Designing a helical minibinder against a PemK/MazF family toxin

The surface covered by the starting binder is a set of strands and loops bordered by helices, with exposed aliphatic and aromatic side chains, accessible backbone groups and several basic residues. It belongs to a type II toxin-antitoxin system PemK/MazF family toxin from Candidatus Saccharibacteria.

Target sequence: MEEANLSVEEKRFLEWMERKERIHNVGRLPAISEREVWWVAVGENVGVEINGKSGRLSRPVLVYKKLSKFGFLGIPLTTQEHTGSWYVSFEFQGKMSYAALAQIRVMSVSRLYGNAIGQISRADFKAICKGFDSLYHFDFPAPLE

Starting binder, 75 residues: MNAREAKQAALELVEIMRERVGDNPDALEVLDKIEEFLSRIRIDDPDFALRFFQMQIEAMEELLPDMLEEIEREQ

Backbone model:
Amino acid sequence: MEEANLSVEEKRFLEWMERKERIHNVGRLPAISEREVWWVAVGENVGVEINGKSGRLSRPVLVYKKLSKFGFLGIPLTTQEHTGSWYVSFEFQGKMSYAALAQIRVMSVSRLYGNAIGQISRADFKAICKGFDSLYHFDFPAPLE
Amino acid sequence: MNAREAKQAALELVEIMRERVGDNPDALEVLDKIEEFLSRIRIDDPDFALRFFQMQIEAMEELLPDMLEEIEREQ
Repeated sequence: MEEANLSVEEKRFLEWMERKERIHNVGRLPAISEREVWWVAVGENVGVEINGKSGRLSRPVLVYKKLSKFGFLGIPLTTQEHTGSWYVSFEFQGKMSYAALAQIRVMSVSRLYGNAIGQISRADFKAICKGFDSLYHFDFPAPLE
Repeated sequence: MNAREAKQAALELVEIMRERVGDNPDALEVLDKIEEFLSRIRIDDPDFALRFFQMQIEAMEELLPDMLEEIEREQ
């Protein structure tokens, strides 16, 4: 009976909880570098719902600034087309990608999994830094090399 | 809550996190850099600033247990 009552959403939630536990149980802190792109585990509890089949359980994140071996400032990437000053577009691994500058946030290195997807070029990283500087007023140099 | 209060709450959270991580140098370095980031960033739009600092509070609340777990593993 209870086996037959699990909905698709319940199975997705259980899968996310199992993945989250596995990530913590591995306990490894991957070495990261700025300009790298990684998959970040975000899970079902981001408020909206949907599912992991669309990549909602994970999304690519640019390492904008390494803070230490524990944490970094990450900028989420999307392949959904956006225009305007809050996004910087660039080609990454054959697809147009968009850096969501307004979504920069501190992230735990423990939420990264697998290996780095790749590294964006220094030119694209500079464009992202310039876009970020134009949206925010920093009292110090941009947090890149 | 307004943007100024949210910024202050985020900075107060950094201090709480410093107490929680103790004397681990790598954890303290993260918190120092987070504090610098929060203190030096300036956002002109008050509605955006509010959302920005609220997002950072949530991110730090998620970061703390991950940091504590890794600190314990290093022991």

All structures here are computed, and each outcome reflects how a prediction rates the interface, with nothing measured. The binder engages the target through helix 2, helix 3 and the loop between them. Each mutant is built on and compared with the reference, meaning the best design so far. Replacements are always in the binder, and target residues are identified as such.

1. E15Q+N24D+M55R is predicted to bind worse than the start. Position 15 has no lasting target contact either way, while N24D gives up a faint touch on target F70, which binder A27 also leaves. In helix 3, M55 lies against target Q103, whereas R55 lies against target R105. Bringing two positive side chains together may contribute to the loss.

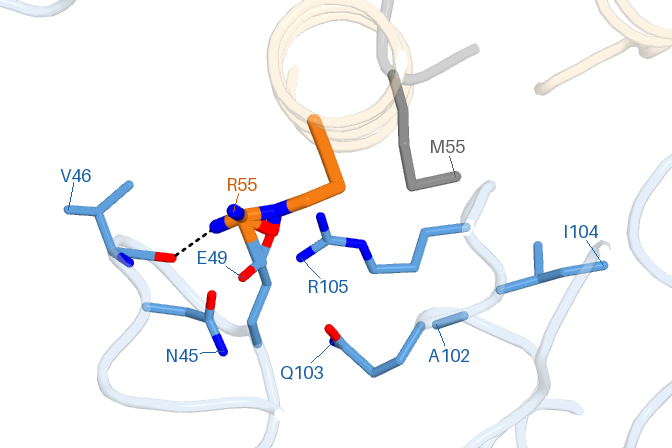
M55R near target E49, Q103 and R105, with the old side chain in gray, the new one in orange and target residues in blue. These views use one predicted model apiece and draw its polar contacts as dashes; the text follows the consensus of the predictions, so the two can differ.

2. R42Y+F52L+E69S ranks far worse, and the binder can no longer be placed reliably. In the reference, loop residue R42 shares a backbone hydrogen bond with target H137, F52 rests on target Y136, and E69 hydrogen-bonds to target H24. Losing the aromatic pairing at 52 is a plausible cause, but all three sites change together.

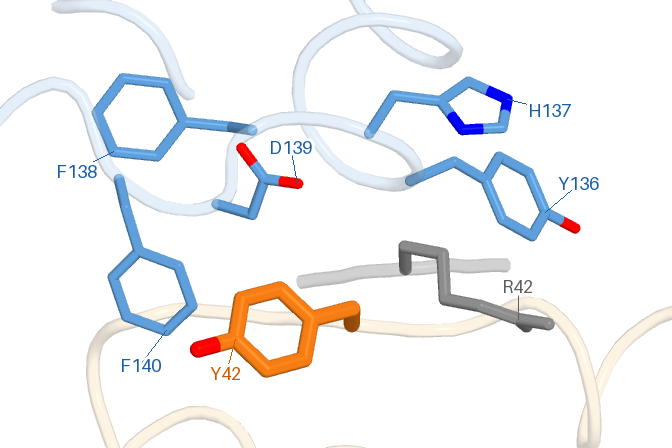
R42Y beside target Y136, H137 and F138.

3. R42E+F48L+L63F is predicted to boost binding and becomes the reference. Position 42 moves from target H137 to Y136, and L48 keeps target W86 while releasing A102 and Y136. In helix 3, F63 reaches target V106 and R111, where leucine met S108. The binder resettles, with K33 and I34 gaining contacts along target strand K65 to L67 and D26 leaving target K69 and F70. A ring at 63 may fill the space between valine and arginine better, though its contribution is not isolated.

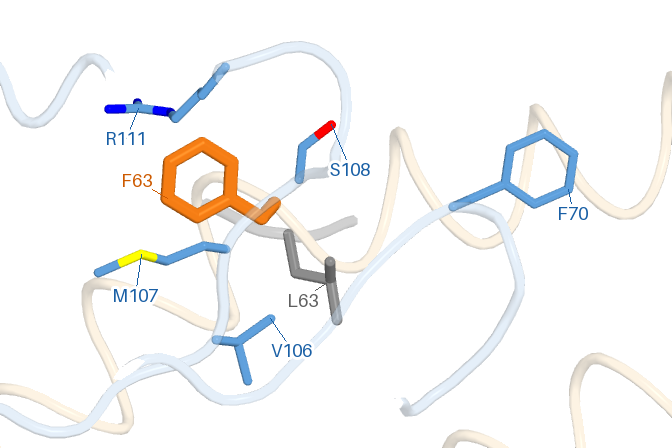
L63F among target F70, V106, S108 and R111.

4. With F37M+Q56Y, predicted binding falls sharply and no dependable complex emerges. F37 in helix 2 had occupied a hydrophobic patch made of target Y64, L73, I104 and F132, while Q56 in helix 3 hydrogen-bonded to the backbone of target I104. Flexible methionine may fill the patch poorly, and tyrosine may be too bulky where an amide fitted.

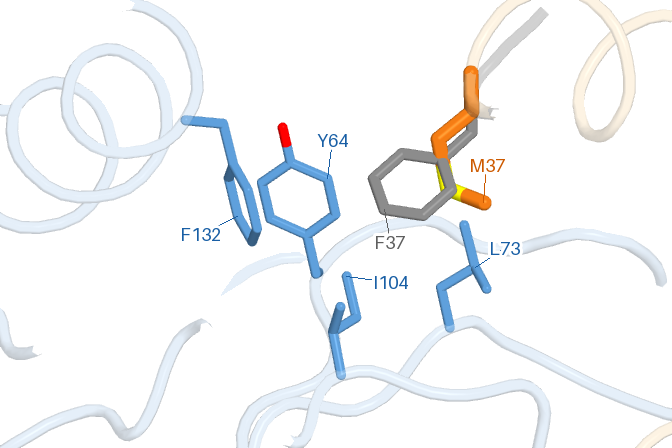
F37M overlaid on the earlier design's pose, with target Y64, L73, I104 and F132.

5. M60V+E74I is predicted to be very harmful. Position 60 only grazes target V106 with either side chain. I74, near the end of helix 3, still touches target F70 but cannot form the glutamate's salt bridge to target K69. Binder F63 also leaves target R111, although E62 gains a bridge to target R105. The missing charge at 74 is one suspect, and placing two beta-branched residues in a helix is another.

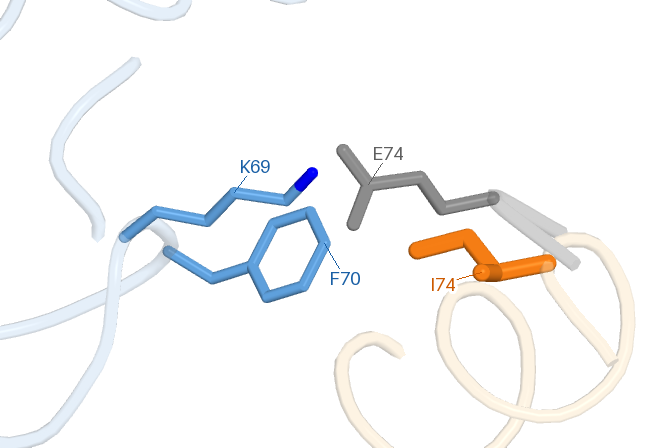
E74I next to target K69 and F70.

6. L48E+E74D ranks about the same, so the reference stays. Aspartate at 74 preserves both the salt bridge to target K69 and the contact with F70, suggesting that a shorter acid will do. At the start of helix 3, E48 remains against target W86 and adds a hydrogen bond to it. This position apparently need not be hydrophobic.

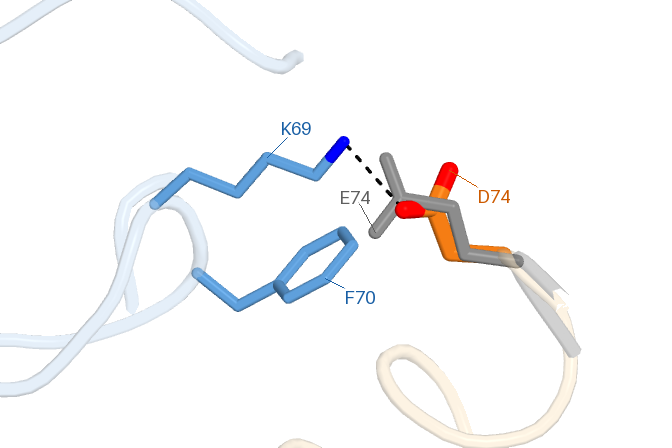
E74D next to target K69 and F70.

7. K33R+E58R is predicted to diminish binding. R33 in helix 2 keeps the hydrogen bonds to the backbone of target K66 and L67 but loses contact with K65. Position 58, previously unengaged, now touches target V46 and forms a salt bridge with E49. Meanwhile binder I34 leaves target V106 and binder F63 leaves target R111, so the attractive new ion pair may come at the expense of central packing.

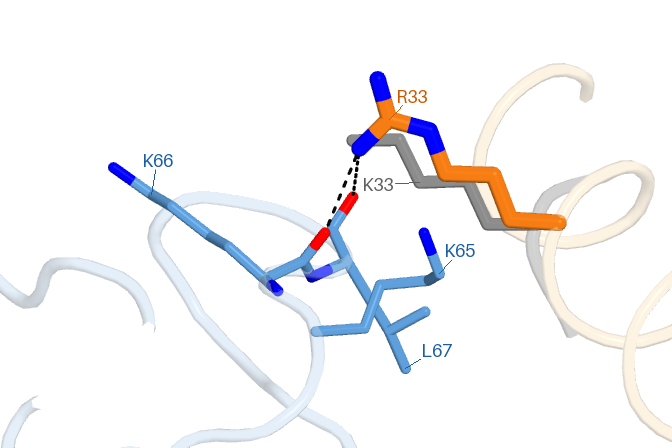
K33R along target K65, K66 and L67.

8. L48H+Q56N+F63L is predicted to be harmless, with no gain, and is not carried forward. H48 spreads across target W86, A102, L135 and Y136, hydrogen-bonding to the last. N56 bonds to the backbone of target V106 instead of I104, and L63 returns to target S108. As the binder moves, D26 recovers target K69 and F70 while K33 and I34 lose some strand contacts. These gains and losses may simply cancel.

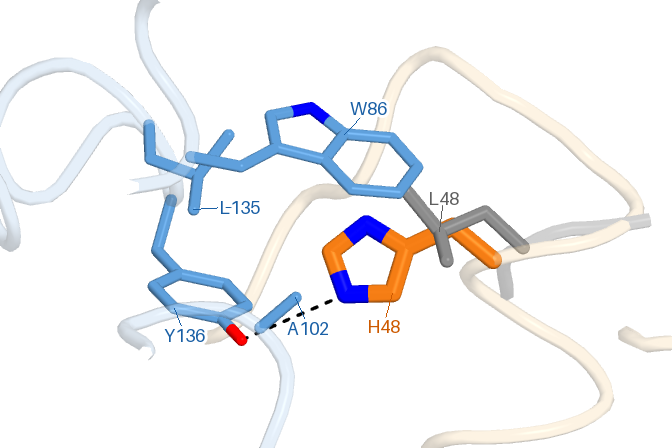
L48H with target W86, A102, L135 and Y136, the old binder overlaid on the new pose.

9. R40N+F63W ranks worse. Asparagine at the end of helix 2 gives up the arginine's salt bridge to target D133 and lies against target F138. Tryptophan keeps target V106 and R111 and adds V40, M107 and S108, but the binder is displaced, and K33 and I34 again lose strand contacts. The larger ring could be levering it out of position, or the lost bridge could be responsible.

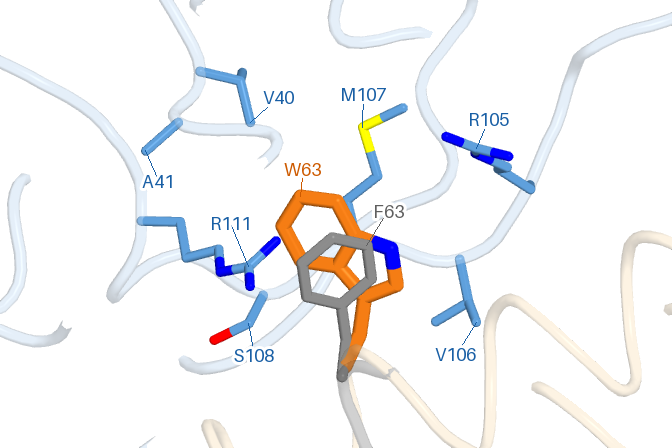
F63W with target V40, V106, M107, S108 and R111, the old binder overlaid on the new pose.

10. For R40L+E58R, the prediction is much weaker binding. L40 also trades the bridge to target D133 for contact with F138, and R58 again reaches target V46 and E49. The binder changes position, loosening K33 from target K65 and K66, and F63 from target R111. Both mutants lacking R40 fare poorly, which hints that its charge is useful, although neither tests it alone.

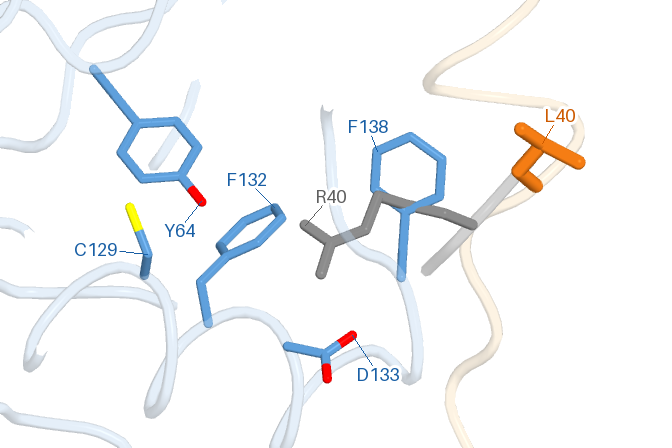
R40L near target F132, D133 and F138.

11. V30A+I43E is predicted to bind better and takes over as the reference. Alanine in helix 2 retains the valine's contact with target L67, while loop residue 43 lets go of target W86. The binder adjusts so that D26 regains its backbone hydrogen bond to target S68 and its salt bridge with K69, though F63 leaves target R111. Perhaps the smaller side chain lets helix 2 sit closer, while glutamate suits an exposed loop position.

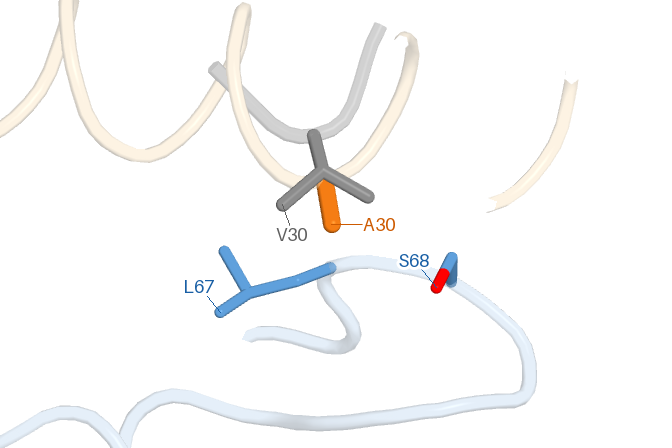
V30A facing target L67 and S68.

12. D44L+L48R ranks far worse, with no trustworthy placement of the binder. D44 has no regular target partner in the reference, and L48 rests on target W86. Since glutamate and histidine were tolerated at 48 in the previous reference, polarity alone is an unlikely explanation. Arginine's length or charge may matter, as may losing an aspartate from the loop.

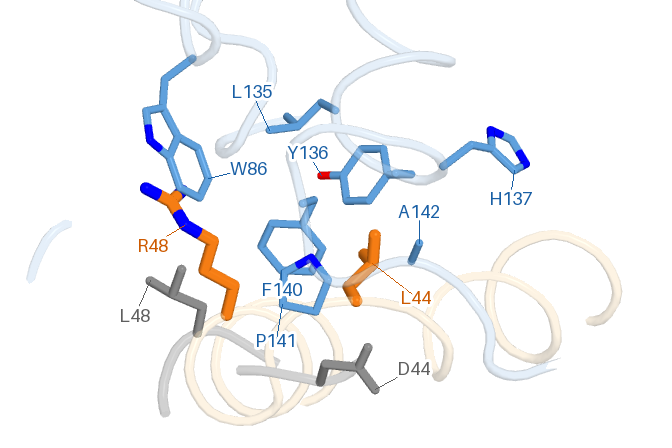
L48R+D44L overlaid on the earlier design's pose, near target W86, Y136 and F140.

13. E42R+F52V+E58K is predicted to bind far worse, leaving the binding mode uncertain. E42 has no steady partner, and E58 sits near the similarly charged target E49, so lysine there looks reasonable on paper. F52, however, spans target I104 and Y136, and valine is probably too short to do the same.

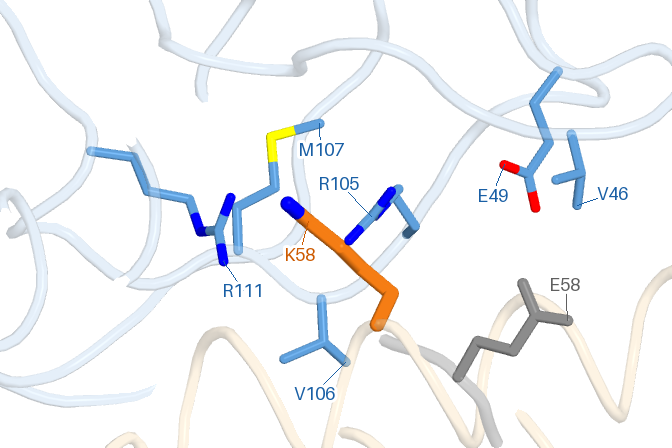
E58K overlaid on the earlier design's pose, near target V46, E49 and R105.

14. F52L+E62P causes a large drop in predicted binding and yields no credible complex. It removes the ring lying on target I104 and Y136, along with the glutamate that forms salt bridges to target K20, R105 and R111. Proline also lacks the backbone NH needed in the middle of helix 3. Either replacement could plausibly account for the result.

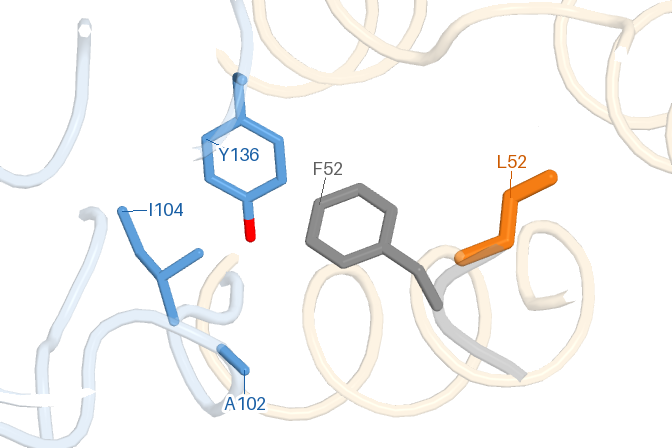
F52L overlaid on the earlier design's pose, with target A102, I104 and Y136.

15. N24D+A30R+L48A ranks far below the reference, and its position on the target is unresolved. N24 only brushes target F70, but A30 faces target L67 and L48 covers target W86. Arginine may crowd a spot that accommodates alanine or valine, while alanine at 48 probably leaves the tryptophan uncovered.

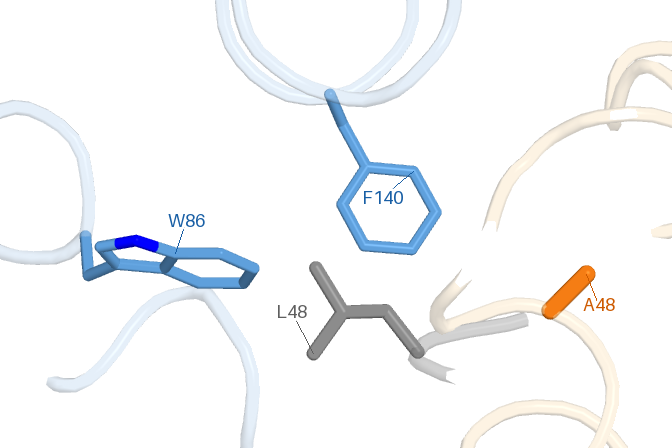
L48A overlaid on the earlier design's pose, near target W86 and F140.

16. D26F+F37M is predicted to diminish binding greatly. F26 still touches target K69 and F70, but the salt bridge to K69 and the backbone hydrogen bond to S68 disappear. M37 keeps target L73 and picks up F138, while losing I104 and F132. New hydrogen bonds from binder K33, R40 and R73 do not appear to compensate. The contacts support the idea that methionine covers this patch less well than phenylalanine.

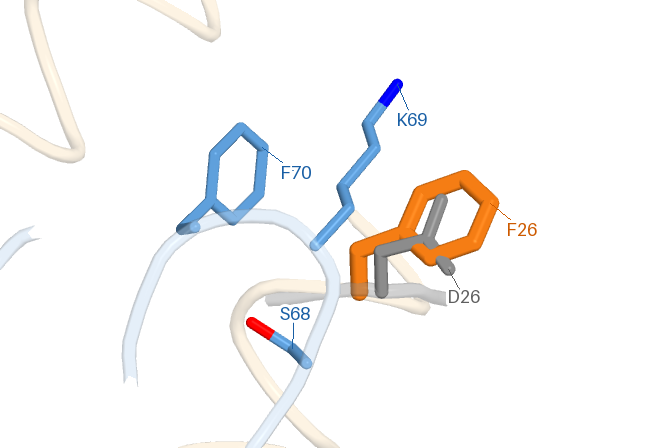
D26F beside target S68, K69 and F70.

17. I41G+E43I+L48F is predicted to be strongly harmful, and the binder finds no well-defined position. I43 and F48 both occur in the starting design, where F48 touches target W86 much as L48 does now. That casts suspicion on glycine, which removes the side chain resting on target Y136 and should loosen the loop, although the reversions may also fit this background poorly.

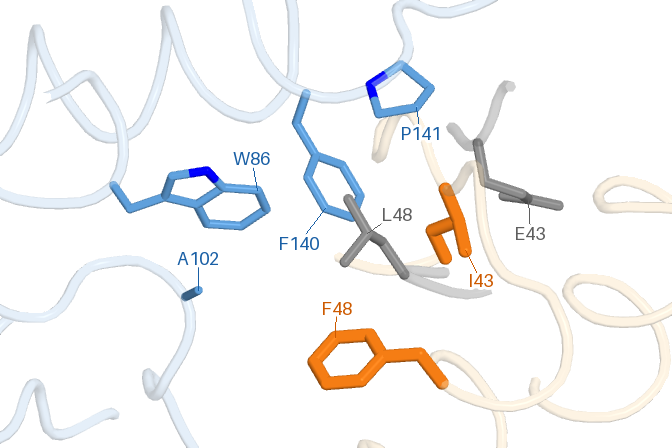
L48F+E43I overlaid on the earlier design's pose, near target W86, A102 and F140.

18. E29K+I41K+E58Q also ranks far worse, without a reliable model of the complex. E29 only skims target L67 and S68, and Q58 would remove a negative charge near target E49. I41K puts a charge where isoleucine meets target Y136, which may be costly. Lysine at 29 could also be unwelcome near the target's own lysines.

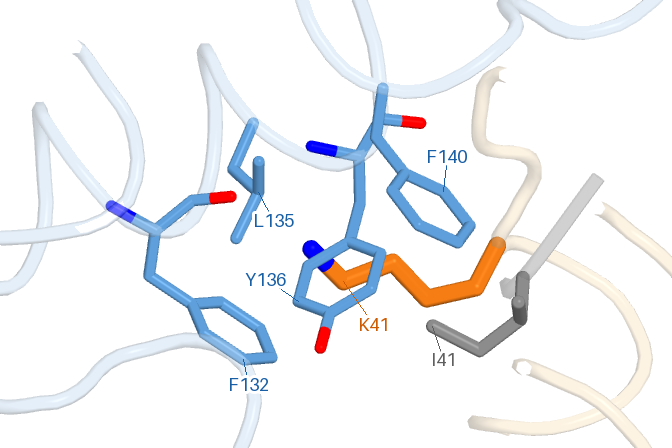
I41K overlaid on the earlier design's pose, with target F132, L135, Y136 and F140.

The best design overall is mutant 11, which carries V30A+R42E+I43E+F48L+L63F. It ranks far better than the start, and its interface is predicted with confidence.

Final binder: MNAREAKQAALELVEIMRERVGDNPDALEALDKIEEFLSRIEEDDPDLALRFFQMQIEAMEEFLPDMLEEIEREQ

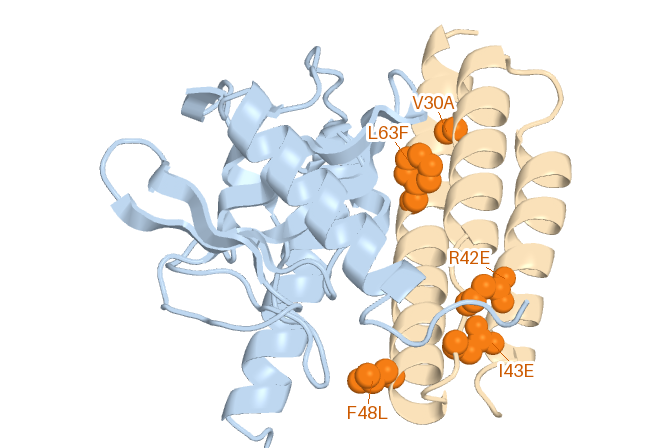
The whole final complex, with the target in pale blue, the binder in pale orange and side chains that differ from the start as orange spheres.

Since every mutant combines replacements, the preferences at individual positions are inferences. The predictions favor a hydrophobic center, with binder F37 on target L73, I104 and F132, binder F52 on target I104 and Y136, and binder I41 on target Y136. Phenylalanine suits position 63, near target F70 and V106, though leucine is tolerated in one combination. Position 30 seems to need a small side chain against target L67, and position 48 accepts leucine, glutamate or histidine against target W86.

Around that center, the predictions favor acids facing the target's basic residues: binder D26 and an acid at 74 for target K69, and binder E62 for target K20, R105 and R111. Lysine at 33 and an amide at 56 supply hydrogen bonds to the target's backbone, and R40 appears worth keeping.

The changes to avoid are shrinking F37 or F52, putting glycine or lysine at 41, adding bulk at 30, 56 or 63, and placing proline within helix 3. Pairing position 58 with target E49 looks tempting, but every mutant that replaces E58 is predicted to bind worse.